Q: The target is the secretion system C-terminal sorting domain-containing protein of Flavobacterium aurantiibacter, possibly just one domain of it: MRFQAENLSTTEVFSNESVLVKKSENLLKVQSELHEITTVEIFDIQGRLIDKKRGLNAREVTFSLSNITQVLLVKVTSNTGATATKKMIW

The starting design is a 67-residue minibinder: SSMALAKRFLKLSEKLSPKSKAIVDDVFDQILRDFAAAGGSPEAEEELERRLSKLVDIVRRQVAAES

Structure prediction before any mutation:
């Protein structure tokens, strides 16, 4: 994924390499190297919102999620307004 | 084996809606890229197999849900 620009477009403002998403037991950890995070939204494969945190000003955000094996889409919004979406196996 | 799991994924993913297929294809590609970056250790092979096994299971369930 790091070698595949999201949508292969001119708008890679919040690169996949600057955002890391990790699973630790039932904890989803979202980390940002370049910018503070303001919003994180988590969706399932069907596009349903699983969880959301907004109004943040942090380099790391943590969610406690159910241990249902599934693909998550994790949309991260920075303090610059830029977004990045990470896809992962939970 | 990882090859068998990858072939199973490719077969199953073709049964998904275009939206779902695009999502799981991205996950599959990332798994392969992570494996290539890990340098070919036994630990990397085990992780690849684990992730592919989970992905096949997820896709199988999603195909059933969409049918």
């Amino acid at each position: 994924m790091r070698f595949q620009a999201e949508n292969l477009s001119t708008t890679e403002v919040f690169s996949n390499e600057s955002v890391l998403v990790k699973k630790s037991e039932n904890l989803l950890k979202v980390q940002s190297e370049l910018h503070e995070i303001t919003t994180v939204e988590i969706f399932d494969i069907q596009g349903r919102l699983i969880d959301k945190k907004r109004g943040l000003n942090a380099r790391e955000v943590t969610f406690s999620l159910s241990n249902i094996t599934q693909v998550l889409l994790v949309k991260v919004t920075s303090n610059t307004g830029a977004t990045a979406t990470k896809k992962m196996i939970w | 084996s990882s090859m068998a799991l990858a072939k199973r994924f490719l077969k199953l993913s073709e049964k998904l809606s275009p939206k779902s297929k695009a999502i799981v294809d991205d996950v599959f590609d990332q798994i392969l890229r992570d494996f290539a970056a890990a340098g070919g250790s036994p630990e990397a092979e085990e992780e690849l197999e684990r992730r592919l096994s989970k992905l096949v299971d997820i896709v199988r369930r999603q195909v059933a849900a969409e049918s």

How does it sit?

A: The structures and binding outcomes here are all predictions, with no measurements behind them. On binder helix 2, I23 rests against target I45, L73 and K87, V27 meets target V71, K87 and I89, and D26 forms a salt bridge with that same K87. On helix 3, K54, L55 and I58 together cover target T69, Q70, V71 and I89. Binder R61 hydrogen-bonds to the backbone of target T69, and Q62 touches target I45.

Q: Is the binder substitution R51W expected to increase affinity?

A: No, little change is expected, so the starting design remains the incumbent, our best so far. R51, on helix 3, only grazes target I89, whereas tryptophan lies against target M1, F3 and I89. The binder shifts, bringing its V27 and I31 against target M1, yet the added contact brings no evident benefit.

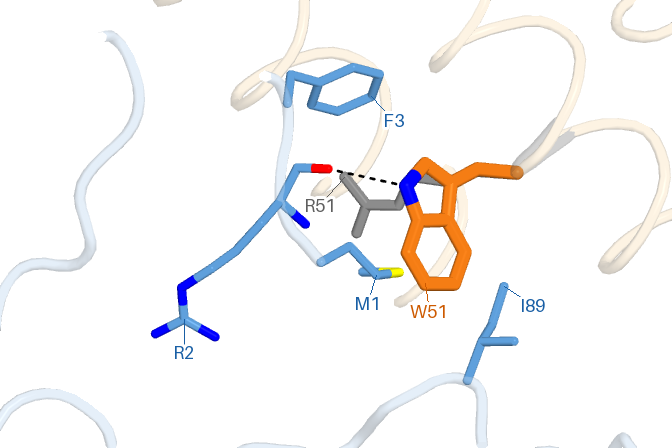
R51W near target M1, R2, F3 and I89, with the old binder overlaid on the new pose, the old side chain gray, the new one orange and target residues blue. In every panel, a dashed line is a polar contact in that particular model; only those that persist from model to model count as bonds in the text.

Q: So if I introduce E46A, does binding go down?

A: No, it is predicted to hold steady, and the incumbent stays. Neither glutamate nor alanine at this helix 3 position keeps contact with the target.

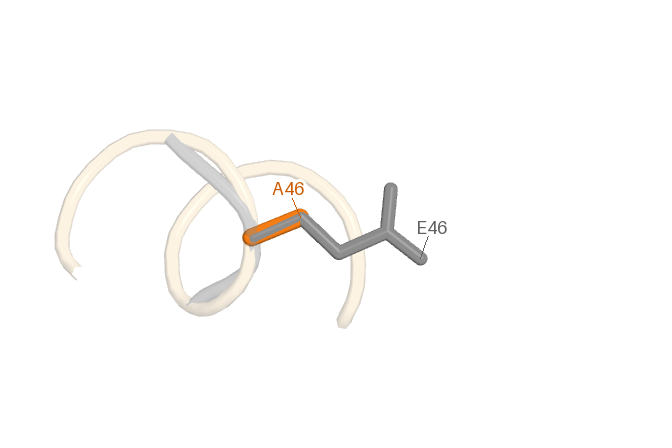
E46A, with no target residue close enough to draw.

Q: Give me a call on L55W: keep, cut, or indifferent?

A: Cut; predicted binding worsens sharply. L55, on helix 3, sits against I89 in a target strand, and with tryptophan the binder cannot be placed reliably. The large ring probably overfills a space that suits leucine.

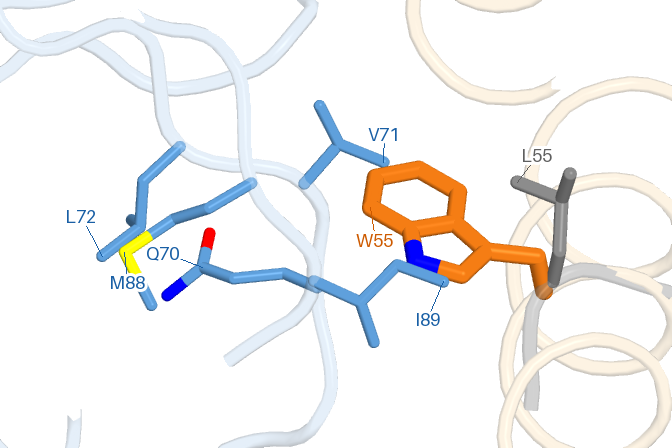
L55W overlaid on the earlier design's pose, with target Q70, V71, L72, M88 and I89.

Q: Should A22R with D57S raise affinity?

A: No, it should stay about the same, so neither is carried forward. The pose shifts, but position 22 on helix 2 and position 57 on helix 3 make no lasting target contact before or after.

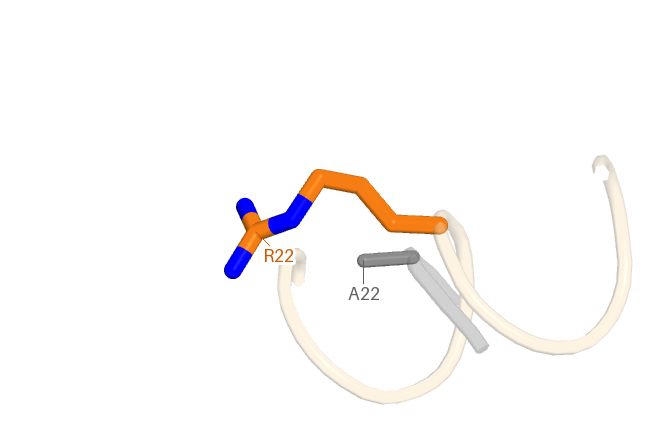
A22R, with no target residue near enough to show.

Q: If I put in K19I, does binding drop?

A: No, modelled binding stays level, and K19 remains. Neither the charged nor the hydrophobic side chain engages the target from this spot on helix 2.

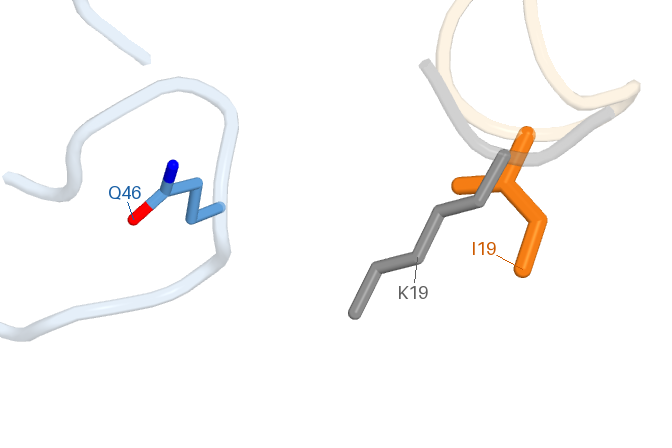
K19I with target Q46.

Q: Keep, cut, or indifferent on V27Q?

A: Cut; computed binding is far worse. Valine on helix 2 nestles against V71, K87 and I89 on the target's strands, while the glutamine variant has no dependable pose. A longer, polar side chain likely fits poorly on this largely hydrophobic patch.

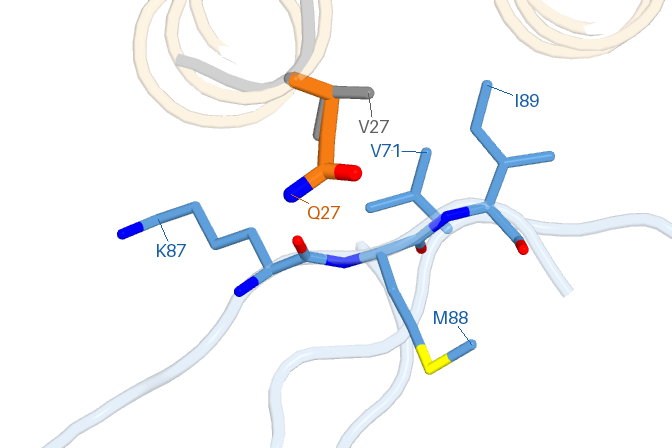
V27Q overlaid on the earlier design's pose, with target V71, K87, M88 and I89.

Q: Is R33G expected to strengthen binding?

A: No real change is expected, and the incumbent stands. Neither residue holds a target contact from helix 2. Glycine tends to loosen helices, and the pose does move, but without apparent cost.

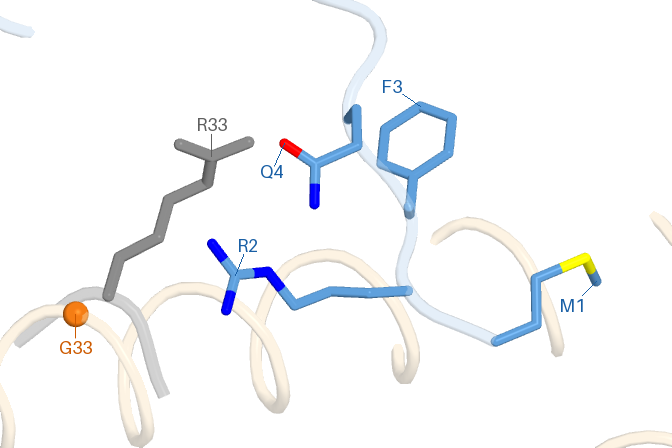
R33G with target M1, R2, F3 and Q4.

Q: And if I introduce S20I and Q62K together, does binding fall?

A: No, it holds steady in the prediction, so neither is adopted. On helix 2, isoleucine reaches target I45, where serine had no stable contact. On helix 3, Q62 rested on that I45, but lysine only brushes it and target Q46. A gain and a loss may cancel, though this variant cannot separate them.

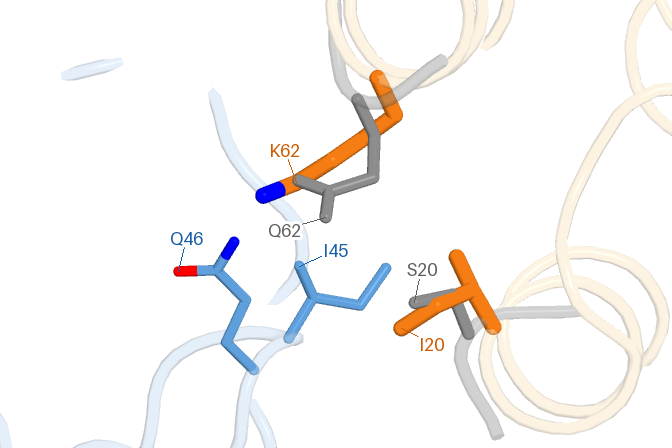
S20I and Q62K with target I45 and Q46.

Q: What is your call on D26P with K54L?

A: Cut; predicted binding worsens. Binder D26 paired with the charge of target K87, and binder K54 lay against target T69 and I89. The variant's placement is uncertain. Proline removes the salt bridge and may distort helix 2, but either substitution could be responsible.

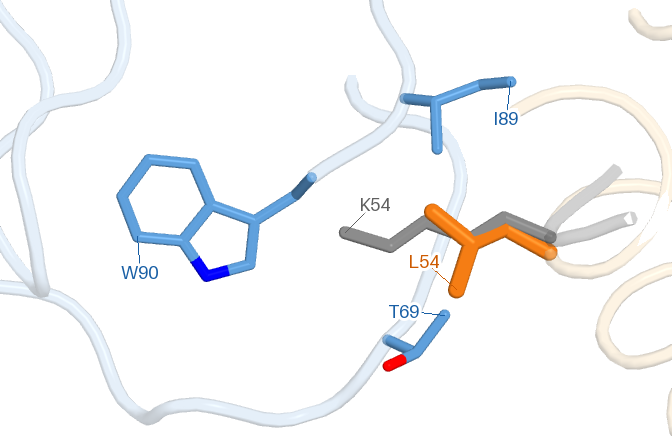
K54L with target T69, I89 and W90.

Q: Would you expect A6M with D57R to increase affinity?

A: Yes, an increase is expected, and this variant becomes the incumbent. D57 had no lasting contact, whereas the longer arginine leans on T69 in a target loop and hydrogen-bonds to it. Position 6, on helix 1, stays out of the interface. The new contact is a plausible explanation, but neither substitution is tested alone.

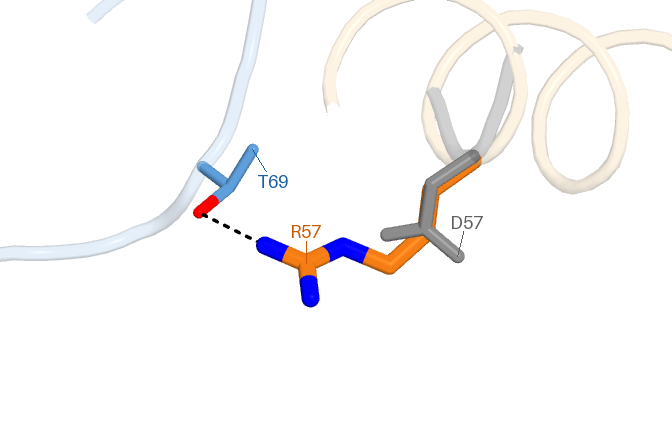
D57R with target T69.

Q: So if I add R61K, does binding go down?

A: Yes, it is predicted to drop, so R61 stays. The arginine hydrogen-bonds to the backbone of target T69, and lysine keeps no contact. Both are positive, which suggests that arginine's reach and hydrogen-bonding geometry matter more than charge alone.

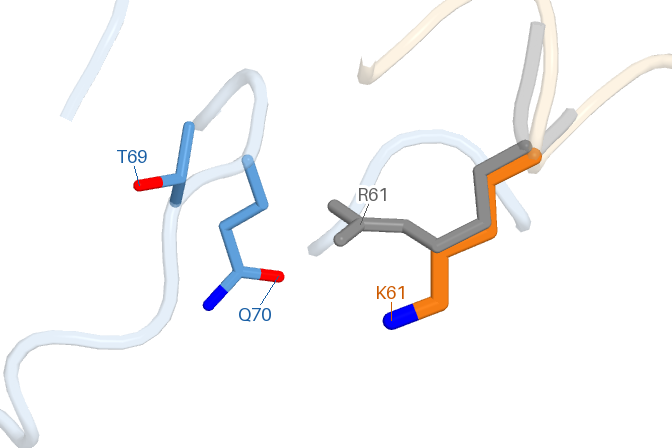
R61K with target T69 and Q70.

Q: Give me a call on L55R with Q62F.

A: Cut; modelled binding is much weaker. Binder L55 touched target I89 and binder Q62 touched target I45, but the variant finds no trustworthy pose. Blame cannot be assigned, although trouble with a long, charged residue at 55 would agree with L55W in suggesting a snug hydrophobic site.

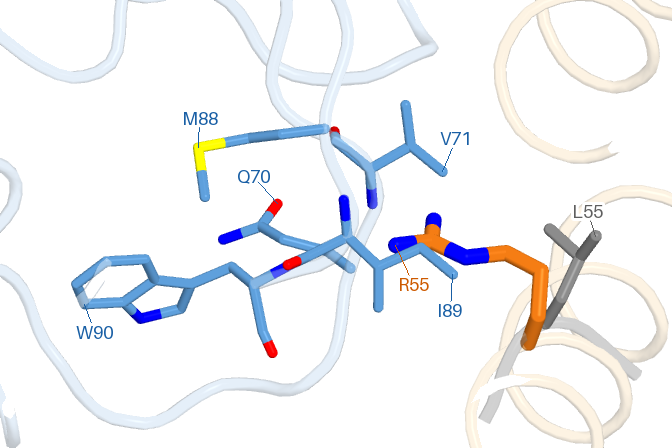
L55R overlaid on the earlier design's pose, with target Q70, V71, M88, I89 and W90.

Q: Is I23L expected to improve affinity?

A: No; a large decrease is expected, and I23 is retained. Isoleucine fits against target I45, L73 and K87, while leucine leaves the binding mode unresolved. The two share size and hydrophobic character, so the position of the branch probably matters.

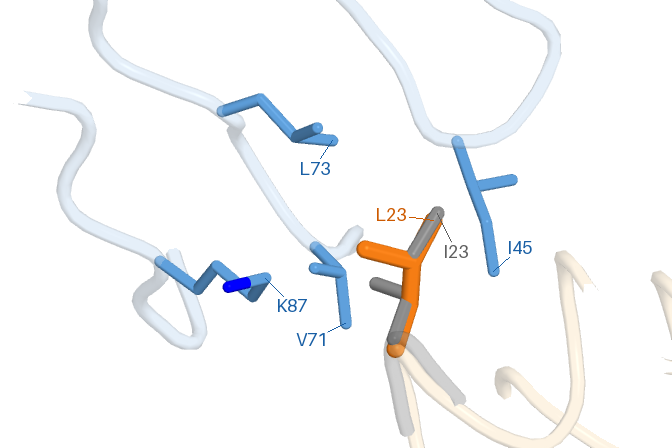
I23L with target I45, V71, L73 and K87.

Q: If I make S20T, do I lose binding?

A: No, predicted binding goes up, giving a new incumbent. Unlike serine, threonine settles against target I45, plausibly through its extra methyl group, while binder Q62 loses its contact there. Isoleucine also reached that residue without a net gain, but it came paired with Q62K.

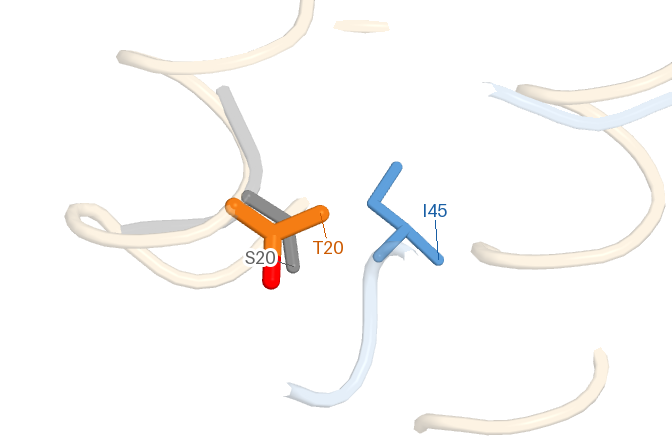
S20T with target I45.

Q: And I58V: keep, cut, or indifferent?

A: Keep; computed binding improves, and this variant takes over as incumbent. Valine on helix 3 retains target T69 and Q70 but gives up target V71. Meanwhile, binder V27 gains target M88, and binder I31 and R51 gain target I89. The smaller side chain may let both helices seat better against the strand.

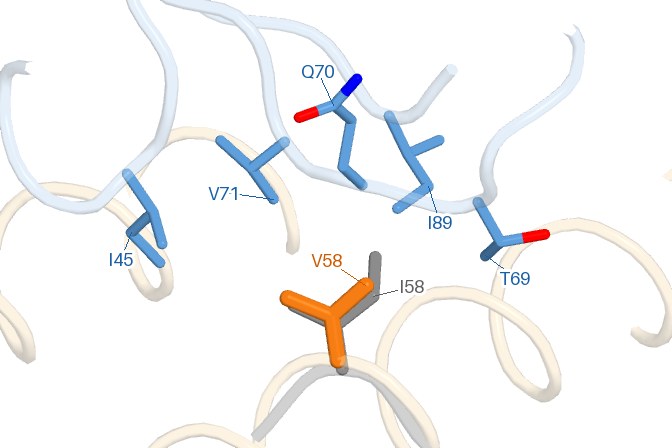
I58V with target I45, T69, Q70, V71 and I89.

Q: Should I expect higher affinity from I23G?

A: No; expect a steep decrease, so the incumbent is unchanged. Binder I23 now rests on target L73 and K87, and with glycine no convincing pose emerges. Glycine removes that side-chain packing and may weaken helix 2. Together with I23L, this points to a need for isoleucine's particular shape.

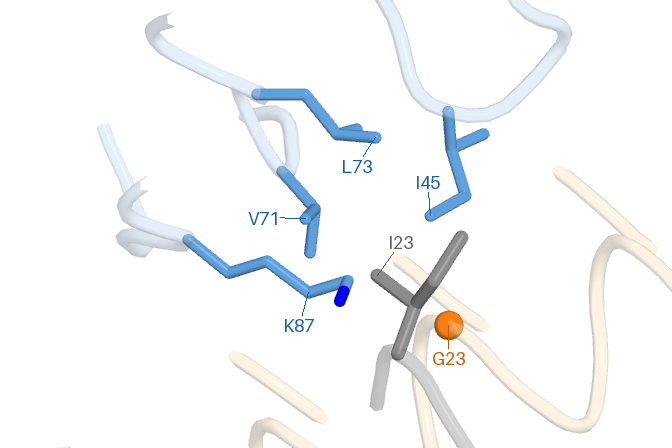
I23G with target I45, V71, L73 and K87.

Q: Which design comes out best overall?

A: The one carrying A6M, S20T, D57R and I58V, which has a confidently modelled interface and is predicted to bind far better than the start: SSMALMKRFLKLSEKLSPKTKAIVDDVFDQILRDFAAAGGSPEAEEELERRLSKLVRVVRRQVAAES

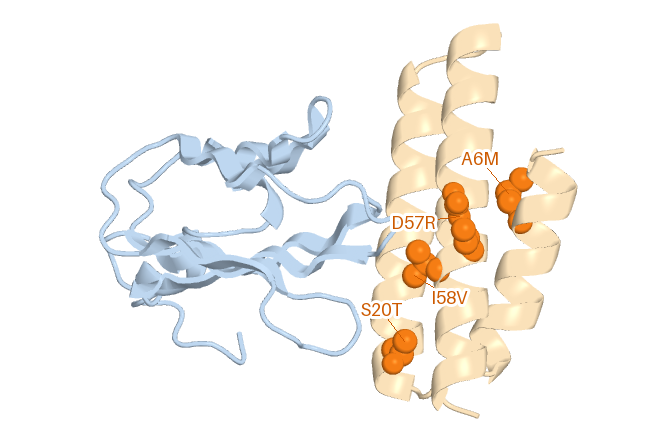
The whole final complex, with the target pale blue, the binder pale orange and side chains that differ from the start as orange spheres.

Q: So what does this target want from a binder?

A: The predictions favor closely fitted hydrophobic side chains against the target's strands at V71, L73, K87, M88 and I89. That means isoleucine at binder position 23, valine at 27 and leucine at 55, with binder I31 and R51 also meeting target I89. Binder D26 supplies a negative partner for target K87. Binder K54 touches target T69, I89 and W90 and hydrogen-bonds to the W90 backbone, despite the like charge of target K23 nearby.

At the target's loops, they favor threonine at binder position 20 against target I45, valine at 58 against target T69 and Q70, and arginine at 61 for the backbone of target T69. Arginine at 57 also rests on that threonine, though its benefit is seen only alongside A6M.

They argue against reshaping or removing the side chain at binder 23, a longer polar residue at 27, extra bulk at 55, lysine at 61, and D26P combined with K54L. Substitutions confined to positions outside the interface make little predicted difference, and added contact alone, as with R51W, need not help.